# Substitutions in a minibinder for nucleoid-associated protein GX702_12770

The target was nucleoid-associated protein GX702_12770 from the Terrabacteria group.

Target sequence: MGSKGKRRFKAPKGPGGNMMRQLEELQNQMAQAQSSLEEETVTVSVGGGAITVVMSGTQELKSIKIQPEVVDPEDVEMLQDLIVAAIKEAQNKSQELAASKLGPLAGGIDIPGLF

Starting binder sequence: SKKKEVLKELIINPNLLGFKKAKITLEVLDGEATIKVEIEVDGDDDEKSERIRERAKIVIKIGEKLLKIYEEKRNQ

Predicted complex (target, then binder):
């Protein structure tokens, strides 16, 4: 009576061979979706274009562009607030991009023999 | 008494969806399979956030798909 807790998974040959293939395909699709996010970007602008941020799907900050007209030595705090706002929005959009890449794996994966 | 064995683990880079941790584990004991889904978030006040919930549903559904693949092929 399997009291020893031995693993009883067996690599199948017929339709069960397709099970191991389908598990591997899901894992590979997960890895590919996550890897592709490194190359994808989102762009955010705040302050009517005063600050523009580009961020990757893995939340790597790629660039910040600051319009010279918003650089005021007498009001550095406003510039800092605009930058923080731009980065926070870019992070949210990056996470939305990631959700759009991972979402199809949750419901739309076409795996033969699965439905 | 009996010890479950891990058959498959799927680890999601947690930062991608704004999580601290995101991991899916398919466990099998004596031919019976279960899914364990571990999701951690920063800031307890935000765990009721609609965005966090929708992102967590994605992870949970992927776990359910993993379990369904295993169970359907076992029953054929």
């Amino acid at each position: 009576m399997g009291s020893k807790g031995k693993r009883r998974f067996k690599a199948p040959k017929g339709p069960g061979g397709n099970m191991m293939r389908q598990l591997e395909e899901l894992q590979n699709q997960m890895a590919q979706a996550q890897s592709s996010l490194e190359e994808e970007t989102v762009t955010v602008s705040v302050g009517g274009g005063a600050i523009t941020v580009v961020m990757s799907g893995t939340q790597e900050l790629k660039s910040i562009k600051i319009q010279p007209e918003v650089v005021d030595p007498e009001d550095v705090e406003m510039l800092q607030d605009l930058i923080v706002a731009a980065i926070k929005e870019a992070q949210n959009k990056s996470q939305e991009l990631a959700a759009s890449k991972l979402g199809p794996l949750a419901g739309g994966i076409d795996i033969p023999g699965l439905f | 008494s009996k010890k479950k064995e891990v058959l498959k683990e799927l680890i999601i880079n947690p930062n991608l969806l704004g999580f601290k941790k995101a991991k899916i584990t398919l466990e099998v004991l004596d031919g019976e399979a279960t899914i364990k889904v571990e999701i951690e978030v920063d800031g307890d006040d935000d765990e009721k956030s609609e965005r966090i919930r929708e992102r967590a549903k994605i992870v949970i559904k992927i776990g359910e798909k993993l379990l369904k693949i295993y169970e359907e092929k076992r029953n054929q």

All structures and binding outcomes came from prediction, not measurement.

## Step 1: L16E and D30E

Against the starting design, the first template, L16E with D30E was predicted to give a far poorer binder. Binder loop residue L16 had rested against target Q34, L37 and T58, whereas binder D30, in another loop, had no steady contact. The variant could not be placed reliably. Putting a charge beside a target leucine was the likelier cause, although the substitutions were not separated. Neither was kept.

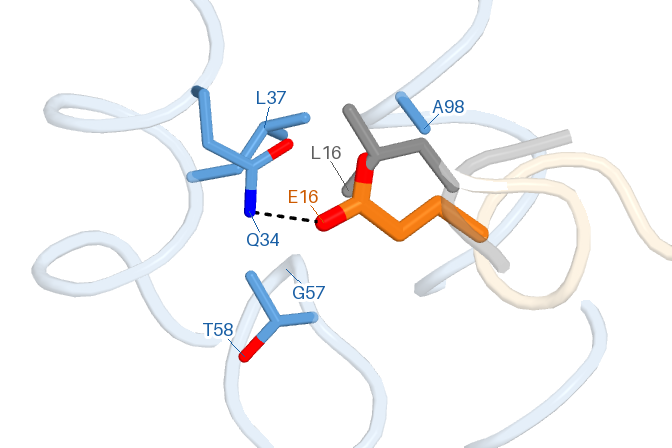
L16E near target Q34, L37 and T58, with the old side chain gray, the new one orange and target residues blue. Here and below, any dashes link polar atoms that lie close in one sampled model; the text goes by what most predictions agree on, which may be fewer bonds.

## Step 2: I11L

With I11L, predicted affinity remained about that of the template. In the binder's first strand, isoleucine had only grazed target Q34, and leucine grazed target M30 and Q34. So marginal a side chain apparently tolerated a change in branching. The template kept I11.

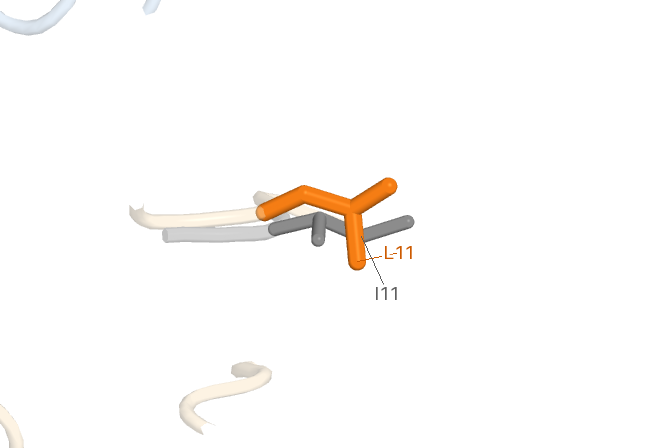
I11L, with the old binder laid onto the new pose.

## Step 3: I69F

Given I69F, predicted binding dropped. I69 in the binder helix had packed against target Q22 and L23, but phenylalanine met target L26 instead. The binder shifted, and its L10 lost contact with target L26. The rigid ring probably did not fit the space that suited isoleucine, and it was discarded.

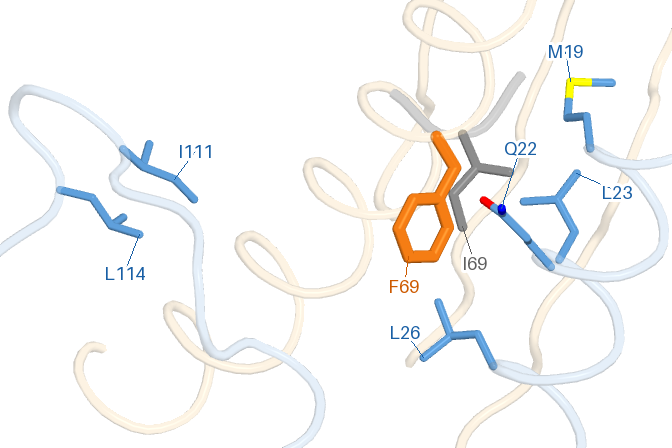
I69F among target M19, Q22, L23 and L26.

## Step 4: K8Y and L16T

The K8Y and L16T variant was modelled as the stronger binder and became the template. On the binder's first strand, K8 had formed a salt bridge with target E24 and a hydrogen bond with Q27. Tyrosine instead lay against target M20, L23 and Q27 and hydrogen-bonded to the E24 backbone.

In the binder loop, threonine exchanged leucine's packing for light contacts with target Q34, L37, Q95, A98 and L102. Binder I11 and N13 gained hydrogen bonds with target Q34, and binder I12 reached target L102, while binder N15 lost its backbone bond with target Q59. The smaller residue may have let the strand settle closer, but this step alone could not apportion credit.

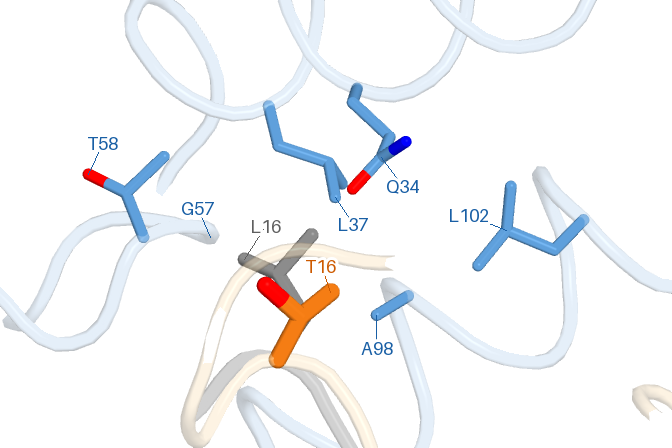
L16T near target Q34, L37, A98 and L102.

## Step 5: I11M, I69L and Q76E

For predicted binding, I11M, I69L and Q76E together were of little consequence. Methionine preserved the backbone hydrogen bond with target Q34, a kind of bond that needs no particular side chain. Leucine kept target L23 and traded Q22 for L26, while the terminal glutamate only brushed target N18. The template stood.

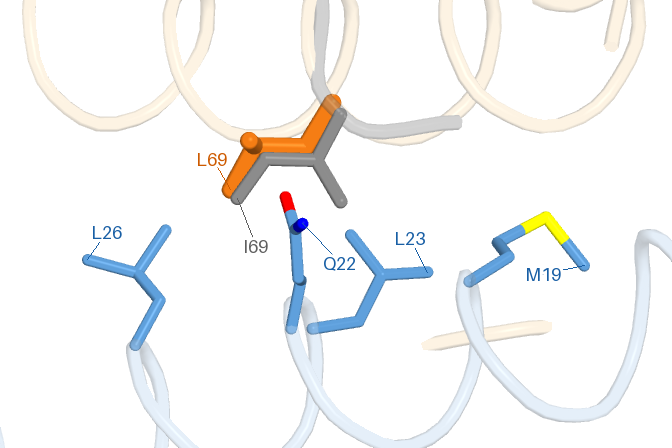
I69L beside target M19, Q22, L23 and L26.

## Step 6: T16H, R55S and K57L

Against the template, T16H, R55S and K57L were predicted to leave a much poorer binder, and were dropped. Binder T16 had sat lightly among several target residues. In the binder helix, R55 had hydrogen-bonded to target N92 and Q95, and K57 had skimmed target L114. Histidine may have crowded the loop, and serine was probably too short for arginine's bonds, but no dependable structure emerged to show either.

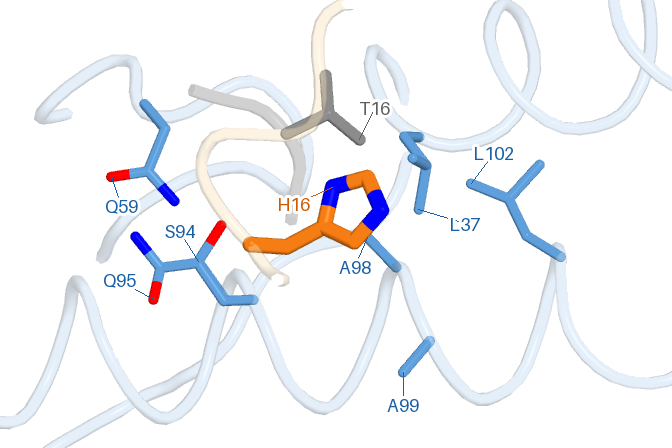
T16H, laid onto the template's pose, near target L37, Q95, A98 and L102.

## Step 7: N13S, L17V and K65Y

With N13S, L17V and K65Y, computed affinity diminished greatly, and the template was retained. In the binder loop, N13 had hydrogen-bonded with target Q34, and L17 had covered target A98, A99 and L102. Binder helix residue K65 had bonded to the backbone of target L105. Shortening both loop residues plausibly loosened their hold, though the variant's placement was uncertain and the tyrosine could have contributed.

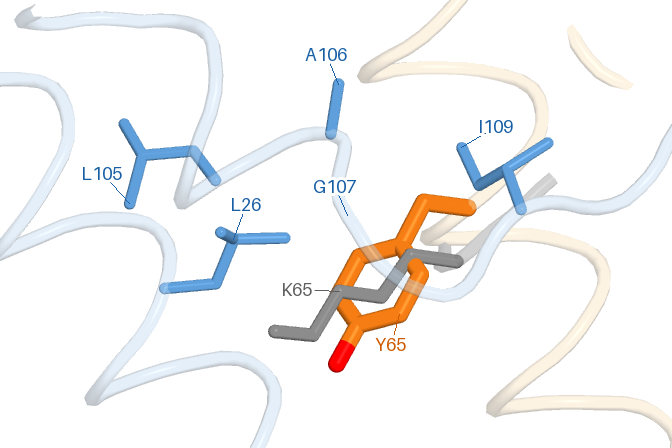
K65Y near target L26, L105, A106 and I109.

## Step 8: K61D, K65V and K73Y

Given K61D, K65V and K73Y, all in the binder helix, predicted binding rose, and the variant became the template. Aspartate kept lysine's contact with target A106. Valine gave up the bond to target L105 but touched G108 as well as A106. Tyrosine extended a contact with target M19 to P15 and G16. Binder K68 and I69 also reached target L114, and I69 added target M19. This largely nonpolar surface probably suited valine and tyrosine better than lysine, although no substitution was tested alone.

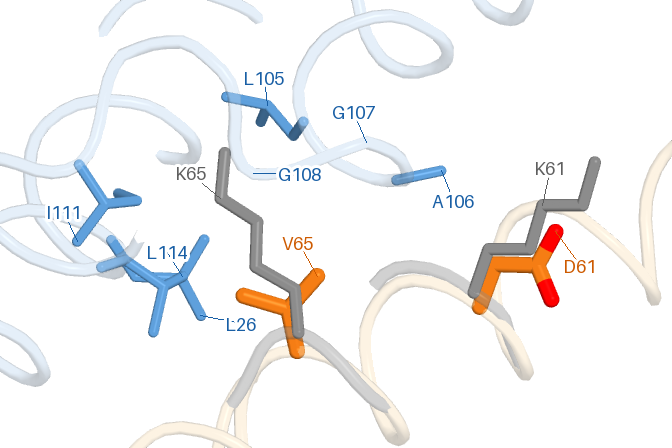
K65V and K61D near target L105, A106, G108 and L114.

## Step 9: T16L

The T16L variant was predicted to be weaker than the template. Leucine recovered its contacts with target Q34, L37 and T58, but the binder strand paid for them: L10 lost target Q27, I11 its bond with target Q34, and I12 target L102. This reversal isolated the benefit of threonine, which stayed, and suggested that a larger side chain could pack well locally while holding its neighbors away.

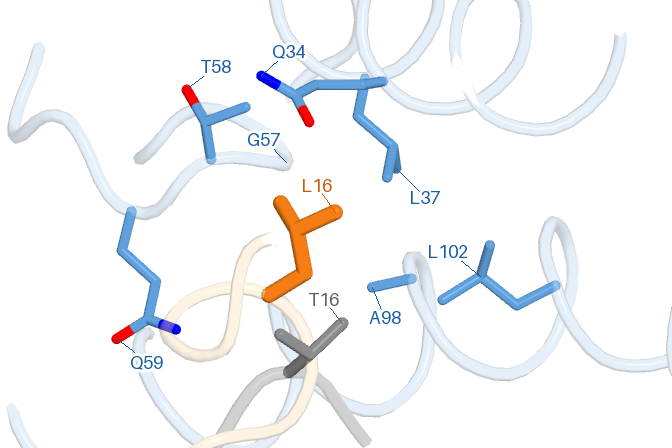
T16L near target Q34, L37, T58 and L102.

## Step 10: E9I

For predicted binding, E9I was harmful, and it was not adopted. Binder strand residue E9 had only grazed target Q27, and isoleucine found no lasting partner. Binder Y8 and L10 both lost target Q27, and binder I11 lost its bond with target Q34. The contacts of position 9 itself did not explain these losses.

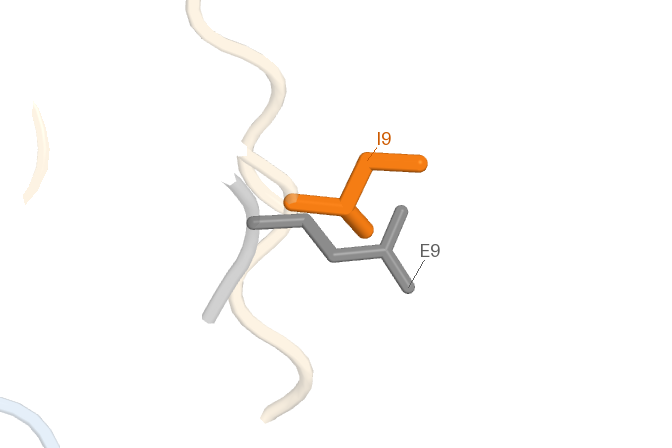
E9I on the binder.

## Step 11: Y8K

Against the template, Y8K was predicted to give a better binder, and it was carried forward. Lysine matched tyrosine's packing against target L23 and Q27 and restored the salt bridge with E24 and the hydrogen bond with Q27. Binder L26 also gained target L23, and binder V65 gained target L26. Lysine seemed to suit this site by offering both a hydrocarbon stem and a charged tip, which implied that the gain in step 4 had come from L16T.

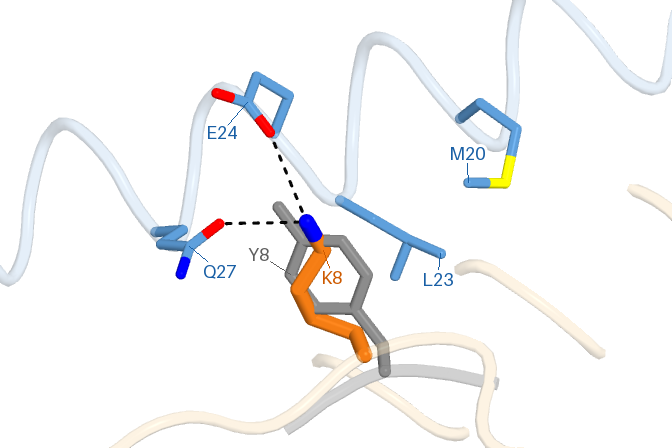
Y8K beside target M20, L23, E24 and Q27.

## Step 12: K8I, K48D and I58H

With K8I, K48D and I58H, predicted affinity fell below that of the template, which was kept. Isoleucine still touched target L23 and Q27 but could not make lysine's polar bonds. In the binder helix, histidine held target A99 but lost L102, while binder loop position 48 had no steady contact in either form. Binder N13 and R55 also lost hydrogen bonds. The missing salt bridge and reduced nonpolar packing were both plausible causes.

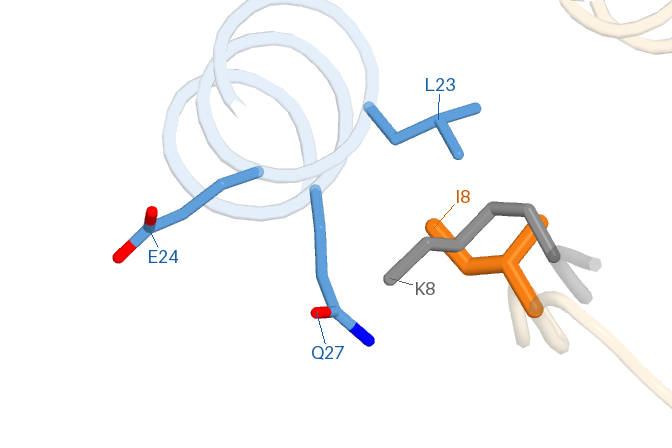
K8I beside target L23, E24 and Q27.

## Step 13: I62P, V65F and I69F

Given I62P, V65F and I69F, modelled binding dropped sharply, and no credible complex emerged. All lay on the binder helix: I62 had met target M30, L105 and A106; V65, target L26, A106 and G108; and I69, target M19, Q22, L23 and L114. Proline tends to break helices, and I69F had already been unfavorable alone, so the set, which was discarded, may have had several faults.

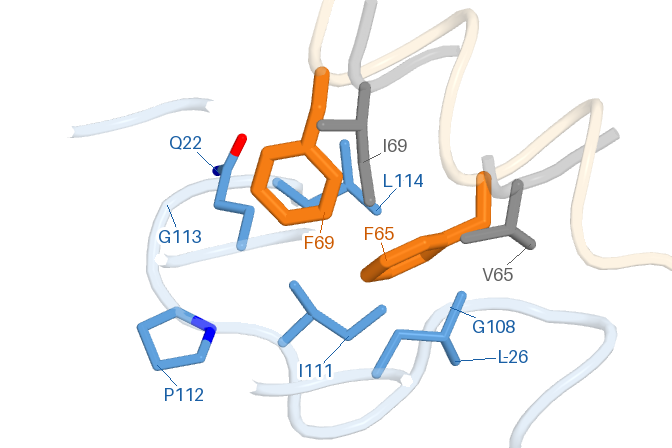
I69F and V65F, laid onto the template's pose, near target Q22, L26, G108 and L114.

## Step 14: L26Y

The L26Y variant was computed to be by far the weaker binder and was set aside. The binder's L26, on its second strand, had touched target L23. With tyrosine, the binding arrangement was unresolved. The larger, hydroxyl-bearing ring may have disturbed either this contact or the binder's own core.

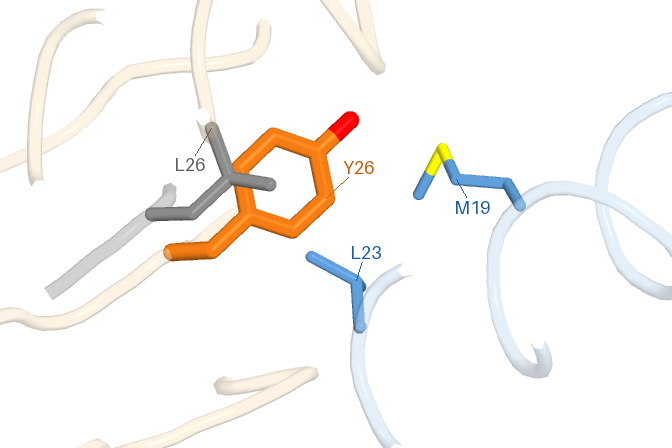
Binder L26Y near target M19 and L23.

## Step 15: L7M and G18D

For predicted binding, L7M with G18D was very harmful, and neither was kept. Binder strand residue L7 had packed against target M19, whereas methionine only brushed M19 and M20. In the binder loop, aspartate pressed against target Q95, which glycine had scarcely reached. The binder moved, losing I12's contact with target L102 and hydrogen bonds to target Q34 and N92. Replacing glycine may have strained the loop, although its effect was not isolated.

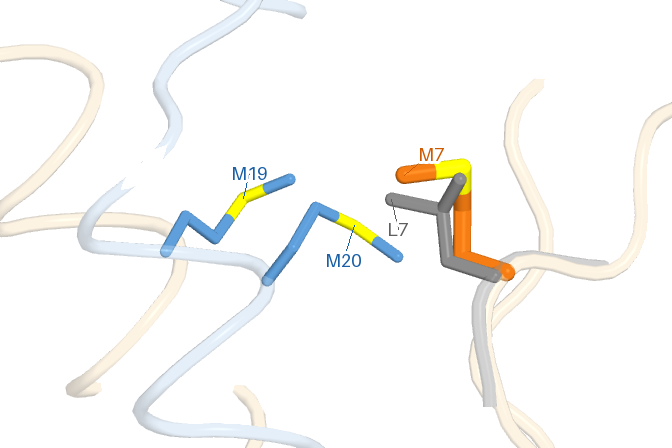
L7M near target M19 and M20, with the old binder laid onto the new pose.

## Step 16: R55N

Against the template, R55N was predicted to leave binding essentially unchanged. Asparagine lost arginine's hydrogen bonds with target N92 and Q95 and only skimmed Q95 and A99. Binder K8, I12 and N13 also lost contacts, but binder N15, R51 and I58 gained ones with target Q59, Q95 and G103, respectively, perhaps in compensation. The template kept R55.

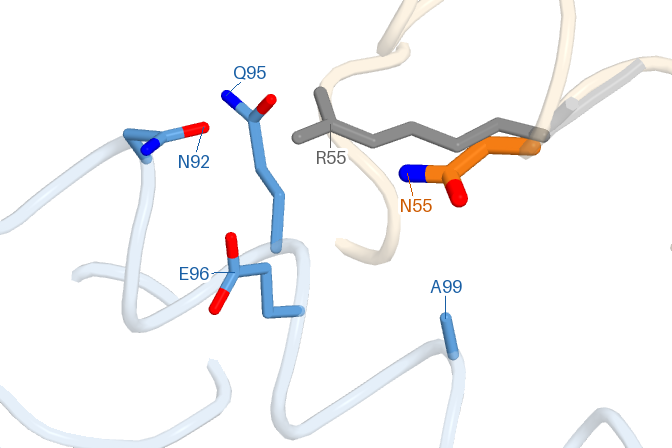
R55N near target N92, Q95, E96 and A99.

## Step 17: I12A

With I12A, expected affinity was greatly diminished, so isoleucine stayed. From the binder's first strand, I12 had bridged target M30 and L102, two helical residues far apart in sequence. The alanine variant had no trustworthy placement, probably because a methyl group could not fill this hydrophobic space.

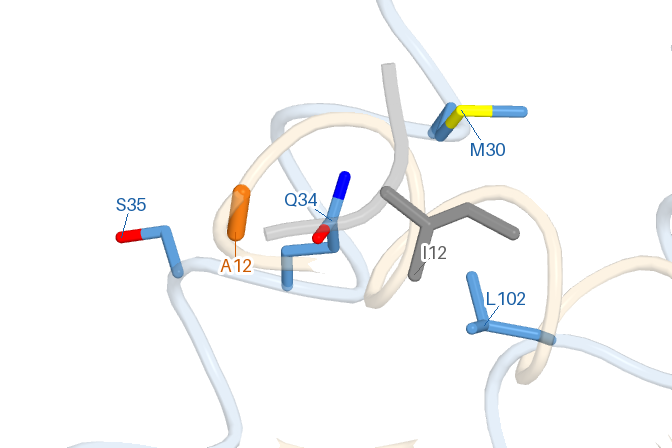
I12A, laid onto the template's pose, near target M30, Q34 and L102.

## Step 18: L66N, Y73F and Q76V

Given L66N, Y73F and Q76V, predicted binding fell steeply, and the template stood. In the binder helix, L66 had contacted target L26, and Y73 target P15, G16 and M19; the terminal Q76 had hardly touched target P15. A polar asparagine facing leucine seemed the likeliest problem, but the combined substitutions and uncertain structure left this open.

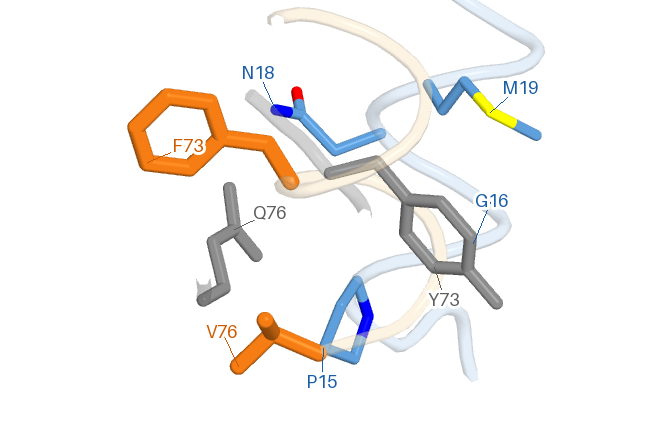
Y73F and Q76V, laid onto the template's pose, near target P15, G16, N18 and M19.

## Step 19: L7R, L10R and G18L

The L7R, L10R and G18L variant was modelled as much weaker and was not adopted. Binder L7 had rested on target M19, and binder L10 on target L26, Q27 and M30, while binder G18 had grazed target Q95. No convincing complex was found. Charged arginines probably suited these mostly nonpolar patches poorly, and losing the loop glycine may have added to the cost.

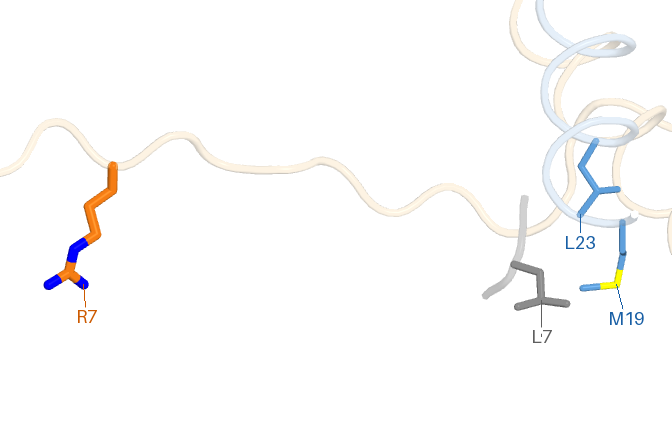
L7R, laid onto the template's pose, near target M19 and L23.

## The final design and what the target favored

The best design was the template from step 11. It carried L16T, K61D, K65V and K73Y and was predicted to bind far better than the start, with a confidently modelled interface.

Final binder sequence: SKKKEVLKELIINPNTLGFKKAKITLEVLDGEATIKVEIEVDGDDDEKSERIRERAKIVIDIGEVLLKIYEEYRNQ

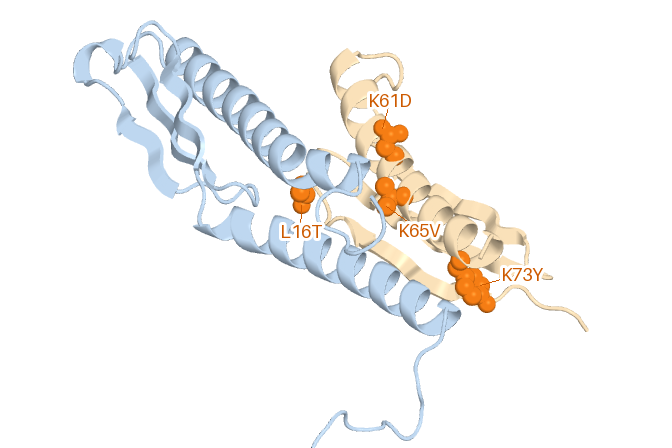
The final complex, with the target pale blue, the binder pale orange and side chains that differ from the start as orange spheres.

The predictions favored a hydrophobic binder face: aliphatic L7, L10, I12 and L26 on the strands, L17 in the loop, and I58, I62, L66 and I69 on the helix. Single substitutions supported this most directly at positions 12, 26 and 69. Around that face, they favored lysine at binder position 8 for target E24, a compact threonine at 16, and hydrogen bonds from 11 and 13 to target Q34. Binder D61, V65 and Y73 were favored as a group, while positions 11 and 55 tolerated some change.

The predictions argued against shrinking binder I12, placing aromatic rings at 26 or 69, and using isoleucine at 9 or leucine at 16. Less directly, combined substitutions warned against charged or polar residues at the aliphatic positions, proline in the helix and replacement of binder G18.